Designing a minibinder against a Slackia dinitrogenase iron-molybdenum cofactor protein

Our target is the dinitrogenase iron-molybdenum cofactor protein from Slackia.

Target sequence: MTETIAIPYDNGNIDQHFGHAAQYKIYDVENGAITASRVIEDEGEGHARKIATMLGLGVTTVICGGIGMPAIEGMQKKDVEIYTSISGDADEAVKKYLSGDLPHIIKGHTHGAGGCHHEH

Starting minibinder: SYYLYGLDLSNITVEYEGEEITLTTTSESVEEVYDSDYDMYVERHRFLARDENGDLFELTVYVFKDENGEYSPDNMLMLAGRIQ

Nothing here was measured in an experiment; the structures and binding effects are all computed predictions.

We begin with Y62F+N75D+G81E, which is predicted to boost binding. On the binder's fourth strand, F62 gives up the tyrosine's hydrogen bond to target E73 but rests against target M69, P70 and E73. In a binder loop, N75 had no steady partner, whereas D75 hydrogen-bonds to target H47 and the backbone of H47 and A48. That is the start of a helix, where a negative charge is generally welcome. On the fifth strand, E81 forms a salt bridge with target K77, which glycine only grazed. The binder also shifts position, so we cannot divide the credit. All three changes carry forward.

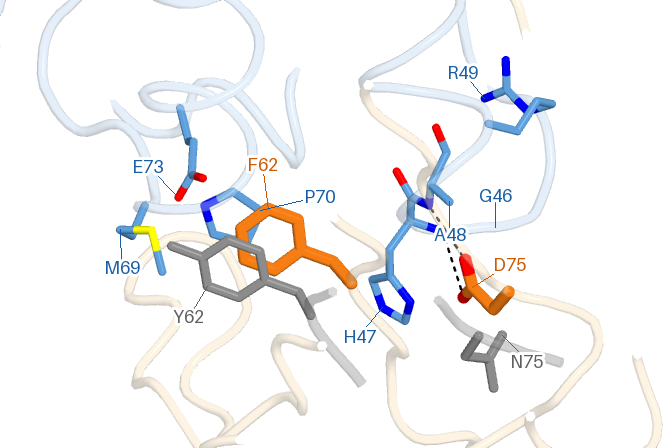
Y62F and N75D near target H47, A48, P70 and E73, with old side chains gray, new ones orange and target residues blue. Only one of the repeated predictions is pictured each time, with dashes for its possible hydrogen bonds; the description keeps to bonds found in a majority of the models.

Next comes T60R+F62V, a large predicted loss. The variant cannot be placed reliably on the target, so we reason from the old contacts. Valine would cover less of target M69, P70 and E73 than the binder's F62 ring, and arginine puts a long, positive side chain where T60 only skimmed target E73 and K77.

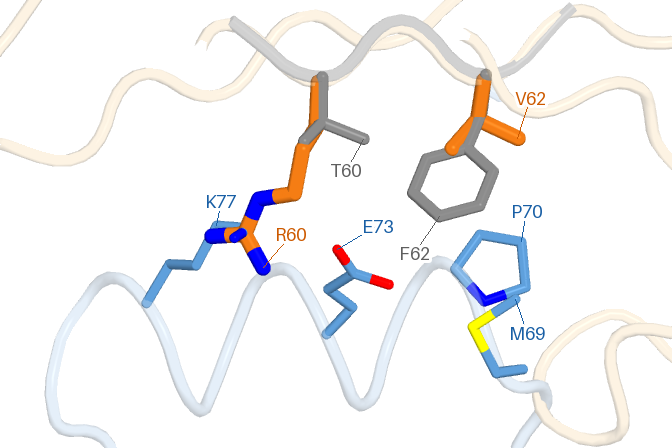
T60R and F62V laid onto the earlier pose, beside target M69, P70, E73 and K77.

D37N+L79Q is expected to be a much weaker binder, with no dependable bound structure. The binder's loop residue D37 had hydrogen-bonded to the backbone of target F18, G19 and G68, a site that may prefer a carboxylate to a neutral amide. Glutamine also makes the binder more polar where L79 lay against target G74 and K77.

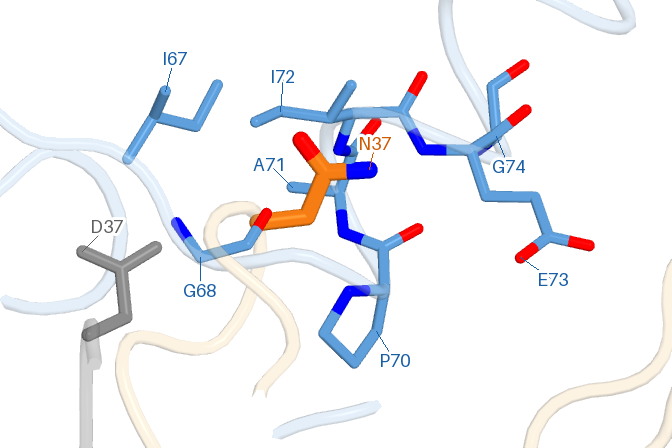
D37N overlaid on the earlier pose, with target I67, G68 and P70.

With Y38S+P73K we get a predicted gain. The binder's loop tyrosine had touched target G19, H20 and H47, with a hydrogen bond to the G19 backbone; serine keeps only the H47 contact. Binder position 73, also in a loop, has no steady partner before or after. Elsewhere, binder L79 reaches target E73, while binder D37 and D75 shed some contacts. The contacts do not readily explain the gain, though a small residue may fit this loop more easily. Both changes join the best design so far.

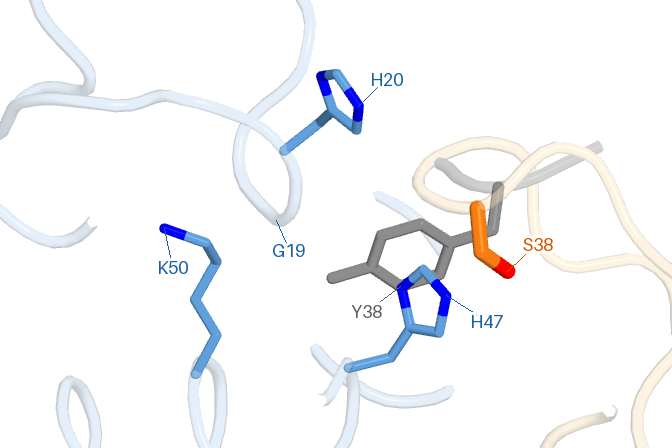
Y38S beside target G19, H20 and H47.

F64Y+K73Y+D75F is predicted to diminish binding sharply, and no reliable complex emerges. Phenylalanine at binder position 75 cannot supply the aspartate's hydrogen bonds to the backbone of target H47 and A48, which is a plausible cause. But binder F64, in a loop against target H47, A48 and P70, also gains a hydroxyl, and the effect at binder position 73 is unknown.

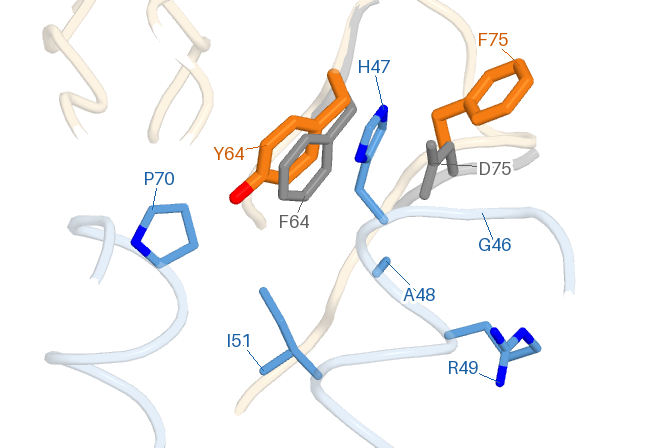
F64Y and D75F laid onto the earlier pose, near target G46, H47, A48 and P70.

Now take F64T+D75T. The predicted loss is again large, and the binder's placement is uncertain. Threonine is probably too small to replace the F64 ring against target H47, A48 and P70. At binder position 75 it can still form hydrogen bonds, but offers the start of the target helix no negative charge.

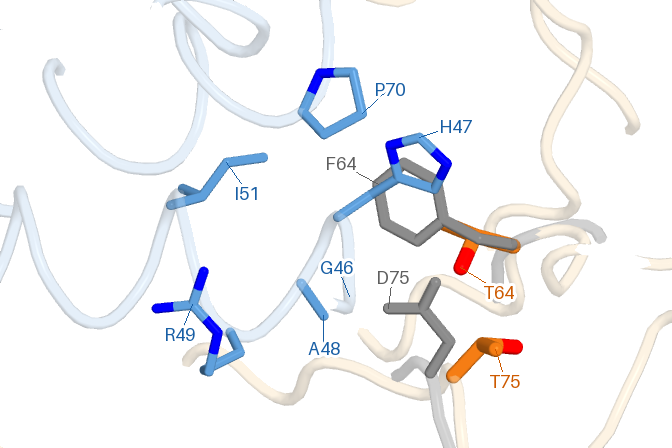
F64T and D75T superimposed on the earlier pose, with target H47, A48 and P70.

S38D+R46N+F64Y is expected to be a weaker binder. On the binder's third strand, N46 gives up arginine's salt bridge to target E73, along with its awkward proximity to target K77. Binder D38 gains hydrogen bonds to target H20 and H47, but its neighbour D37 lets go of target G68 and picks up H17. Binder Y64 keeps the phenylalanine's partners. The missing salt bridge or the rearranged loop may outweigh the new bonds.

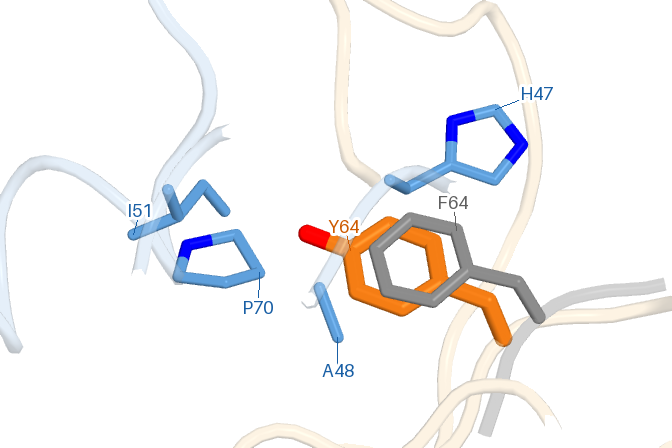
F64Y among target H47, A48, I51 and P70.

For R46N+D75W+E81R, the prediction is a large loss, with no trustworthy bound arrangement. The old binder residues all had polar partners: R46 paired with target E73, D75 with the backbone of target H47 and A48, and E81 with target K77. The replacements suit those partners poorly, and R81 would face a like charge.

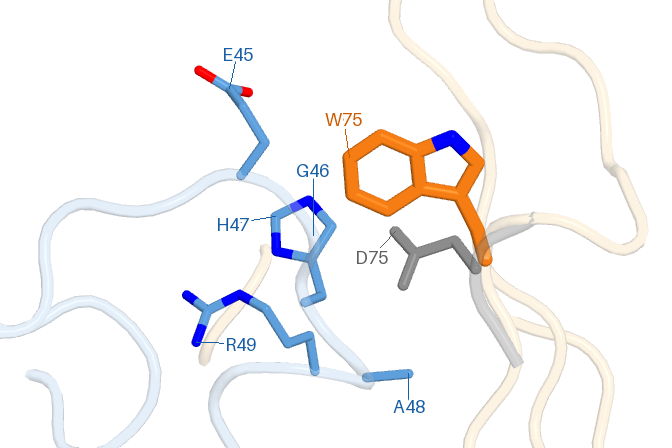
D75W laid onto the earlier pose, beside target G46, H47 and A48.

D35I+T60Y is predicted to diminish binding greatly, leaving no reliable structure to inspect. Binder D35, on the second strand, had leaned on target P70, and binder T60 had only brushed target E73 and K77. Those modest contacts do not explain so large an effect, although a branched isoleucine or bulky tyrosine could crowd the interface.

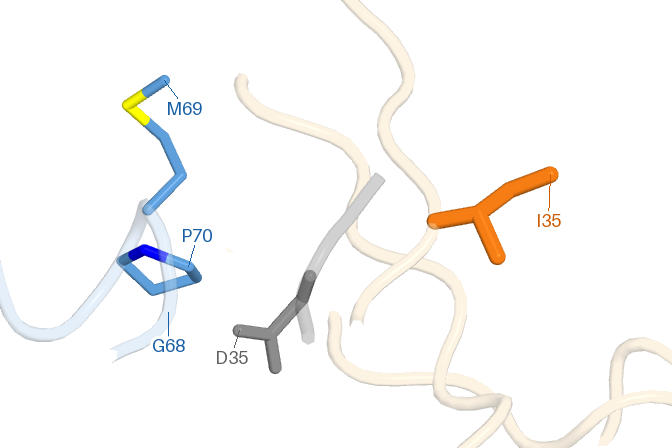
D35I overlaid on the earlier pose, near target G68, M69 and P70.

We turn to E15V+F62M, which is expected to be a far weaker binder and cannot be positioned with confidence. Valine on the binder's first strand cannot keep E15's salt bridge to target K78. Methionine remains hydrophobic, but may match target M69, P70 and E73 less well than a flat, rigid ring.

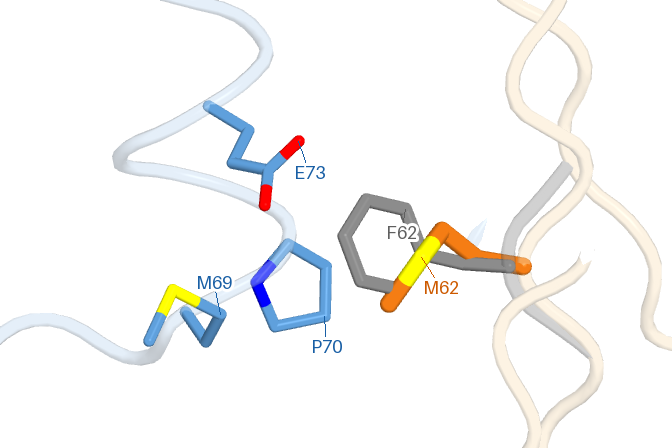
F62M laid onto the earlier pose, with target M69, P70 and E73.

E15L+E81N gives a predicted loss. Binder L15 makes no lasting contact where glutamate paired with target K78, and binder N81 still touches target K77 but without a salt bridge. Together they suggest that these neighbouring lysines favor acidic partners, though we cannot say which pairing matters more.

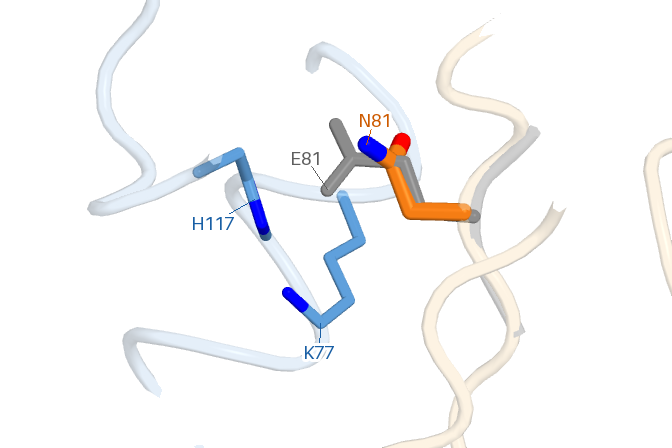
E81N with target K77 and H117.

S29T+S38Y+M40E is also predicted to diminish binding. The restored binder Y38 regains its contacts with target G19 and H20. However, M40 on the binder's third strand had rested against target H47, which glutamate hardly reaches, and binder L77 loses touch with target P70. Binder position 29 stays out of contact. The result fits a preference for serine at position 38, without isolating it.

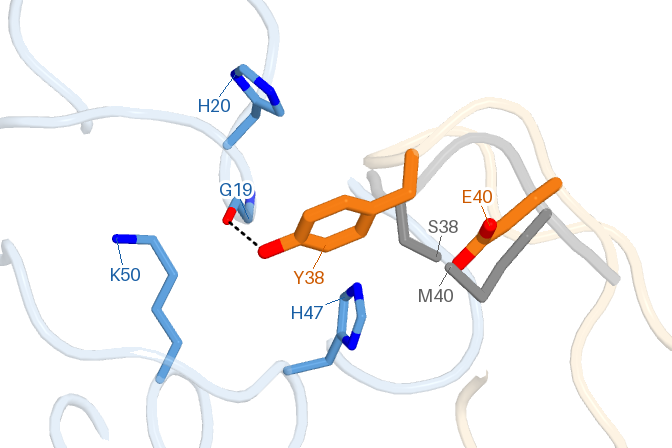
S38Y and M40E near target G19, H20 and H47.

With M40D+F62Y, predicted binding is essentially unchanged. Binder Y62 recovers its hydrogen bond to target E73, while the salt bridge from binder R44 to that glutamate disappears. Likewise, target H47 loses its contact with binder position 40 but gains a hydrogen bond from binder D75. These trades may cancel, and the best design so far stays as it is.

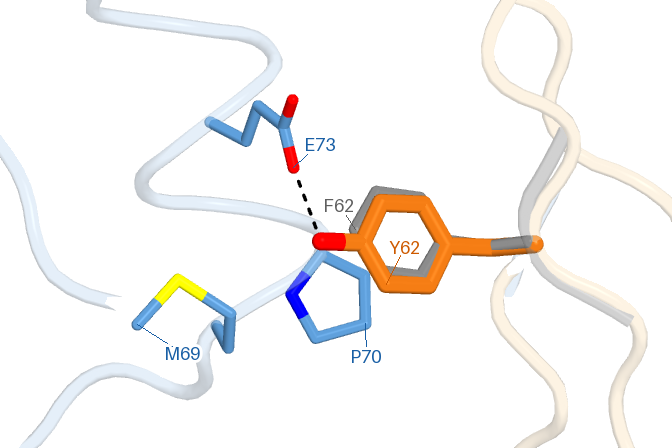
F62Y beside target M69, P70 and E73.

F62Y+L77I brings a large predicted loss, without a credible bound structure. We have just seen tyrosine tolerated at binder position 62, albeit in different company, so suspicion falls on L77I. That leucine, on the binder's fifth strand, nestles among target A48, I51, A52 and P70. Isoleucine is just as greasy but branches closer to the backbone, so this patch may be selective about shape.

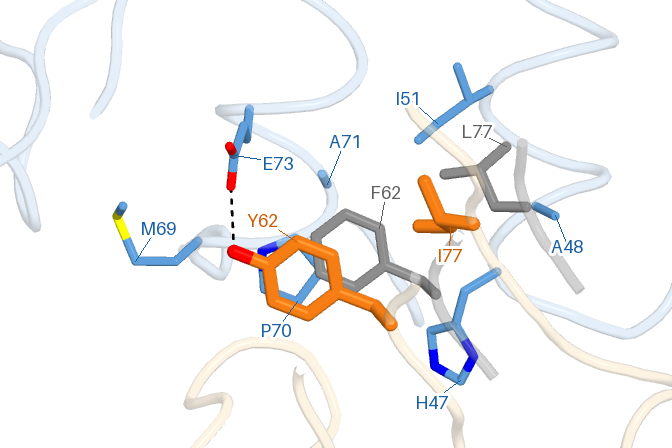
L77I and F62Y with target A48, I51, P70 and E73.

L79Y+E81D is expected to be a much weaker binder. Binder Y79 keeps leucine's contacts with target E73, G74 and K77, reaches target L55 and hydrogen-bonds to the backbone of target P70. Binder D81 retains the salt bridge to target K77, and binder D37 gains contacts too. None of this explains the loss; perhaps fitting the larger ring or shorter acid introduces strain.

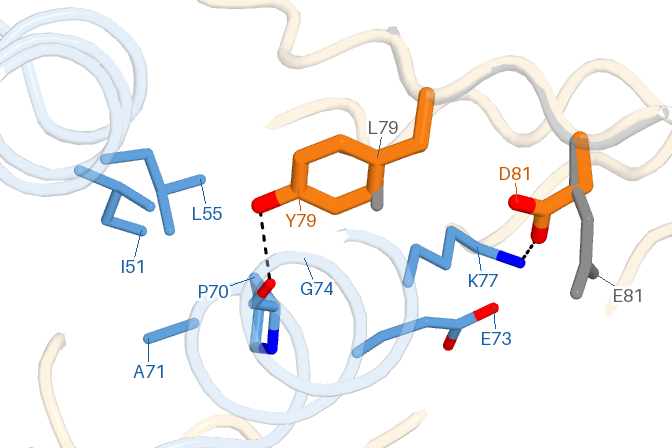
L79Y and E81D near target L55, P70 and K77, with the old binder laid onto the new pose.

E28H+E31D yields a predicted gain. Both positions lie on the binder's second strand, and neither touches the target steadily before or after, so the contacts offer no explanation. Reduced negative charge or an effect on the strand itself is conceivable. Both changes enter the best design so far.

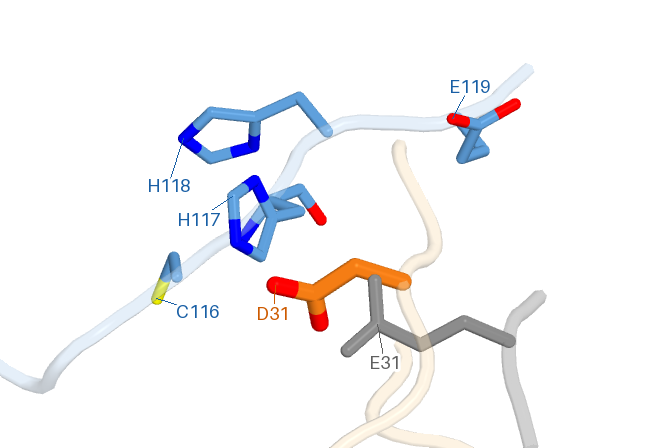
E31D with target C116, H117, H118 and E119.

S38D+E58D+F64L is predicted to diminish binding substantially. On the binder's fourth strand, shortening E58 breaks a salt bridge to target K77. Binder L64 touches target H47 but no longer A48 or P70, and binder D38 trades its contact with target H47 for a hydrogen bond to H20. Binder S36 and D37 gain hydrogen bonds, yet M40 and D75 loosen their hold around target H47. Shorter reach at positions 58 and 64 plausibly contributes.

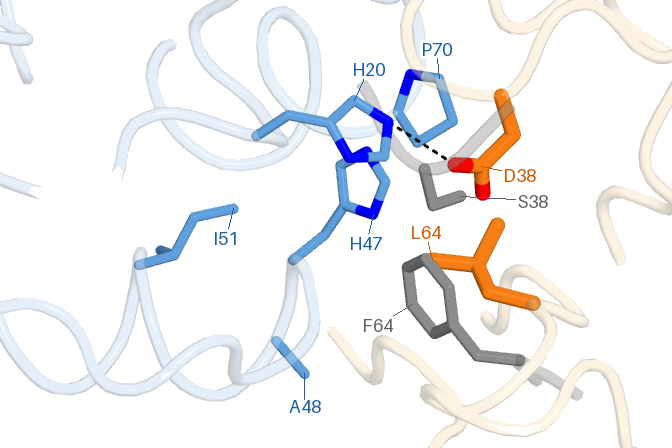
F64L and S38D near target H20, H47, A48 and P70.

For H28F+S38F+F62L we see a large predicted loss, and the bound arrangement is unresolved. Binder F38 puts bulk back beside target H47, while L62 removes the ring that lay against target P70 and E73. Both echo earlier variants. Binder H28 had no steady partner, but we cannot rule out an indirect effect there.

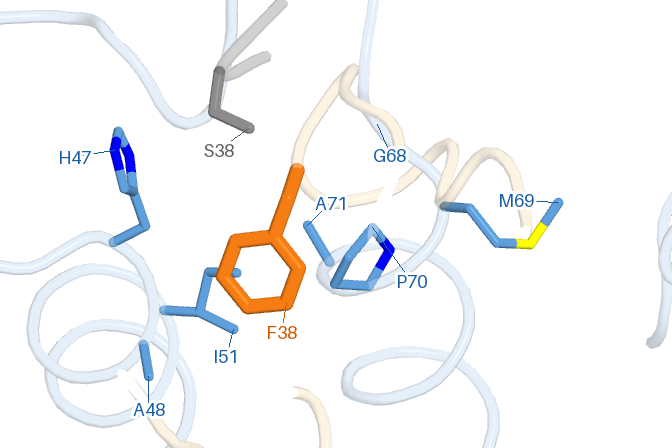
S38F superimposed on the earlier pose, with target H47, G68 and P70.

D35A+E81D is expected to be a weaker binder. Alanine still touches target P70, and aspartate still forms a salt bridge with target K77, though it no longer lies snugly against it. Elsewhere, binder D37 loses its hydrogen bond to target F18 and binder L77 loses target A52, while binder S38 and D75 gain hydrogen bonds. The cost may lie in these small rearrangements.

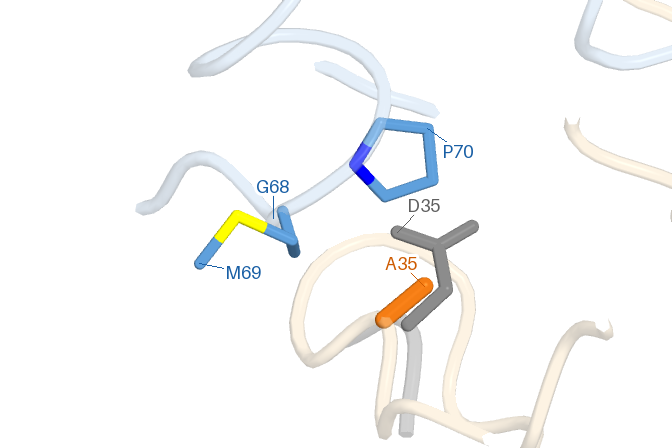
D35A beside target G68, M69 and P70.

The overall best design is therefore E28H+E31D+Y38S+Y62F+P73K+N75D+G81E. It shows a large predicted gain over the start, and its interface is modelled with confidence.

Final sequence: SYYLYGLDLSNITVEYEGEEITLTTTSHSVDEVYDSDSDMYVERHRFLARDENGDLFELTVFVFKDENGEYSKDDMLMLAERIQ

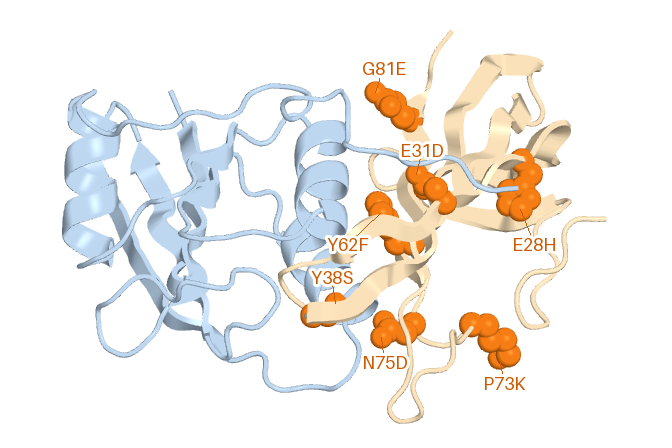
The whole final complex, with the target pale blue, the binder pale orange and side chains that differ from the start as orange spheres.

So what does this target want? Since the changes always came in groups, each preference is an inference. The predictions favor aspartates that meet the target's backbone: binder D37 at the loops carrying target F18, G19 and G68, and binder D75 at the start of the helix at target H47 and A48. They favor a closely fitted hydrophobic centre, with an aromatic ring at binder position 62 against target P70 and E73, binder F64 against target H47, A48 and P70, binder L77 against target A48, I51, A52 and P70, and binder L79 beside target G74.

Around that centre, the predictions favor complementary charges: binder R44 and R46 for target E73, binder E58 and E81 for target K77, and binder E15 for target K78. On the binder, they also favor keeping D35, T60 and a small serine at position 38, along with H28 and D31, which have no steady target contact. They argue against removing the aspartates, neutralizing or shortening the glutamates that meet the lysines, replacing the rings with non-aromatic side chains, and reshaping the leucines. And extra contacts alone are no reason to expect stronger predicted binding.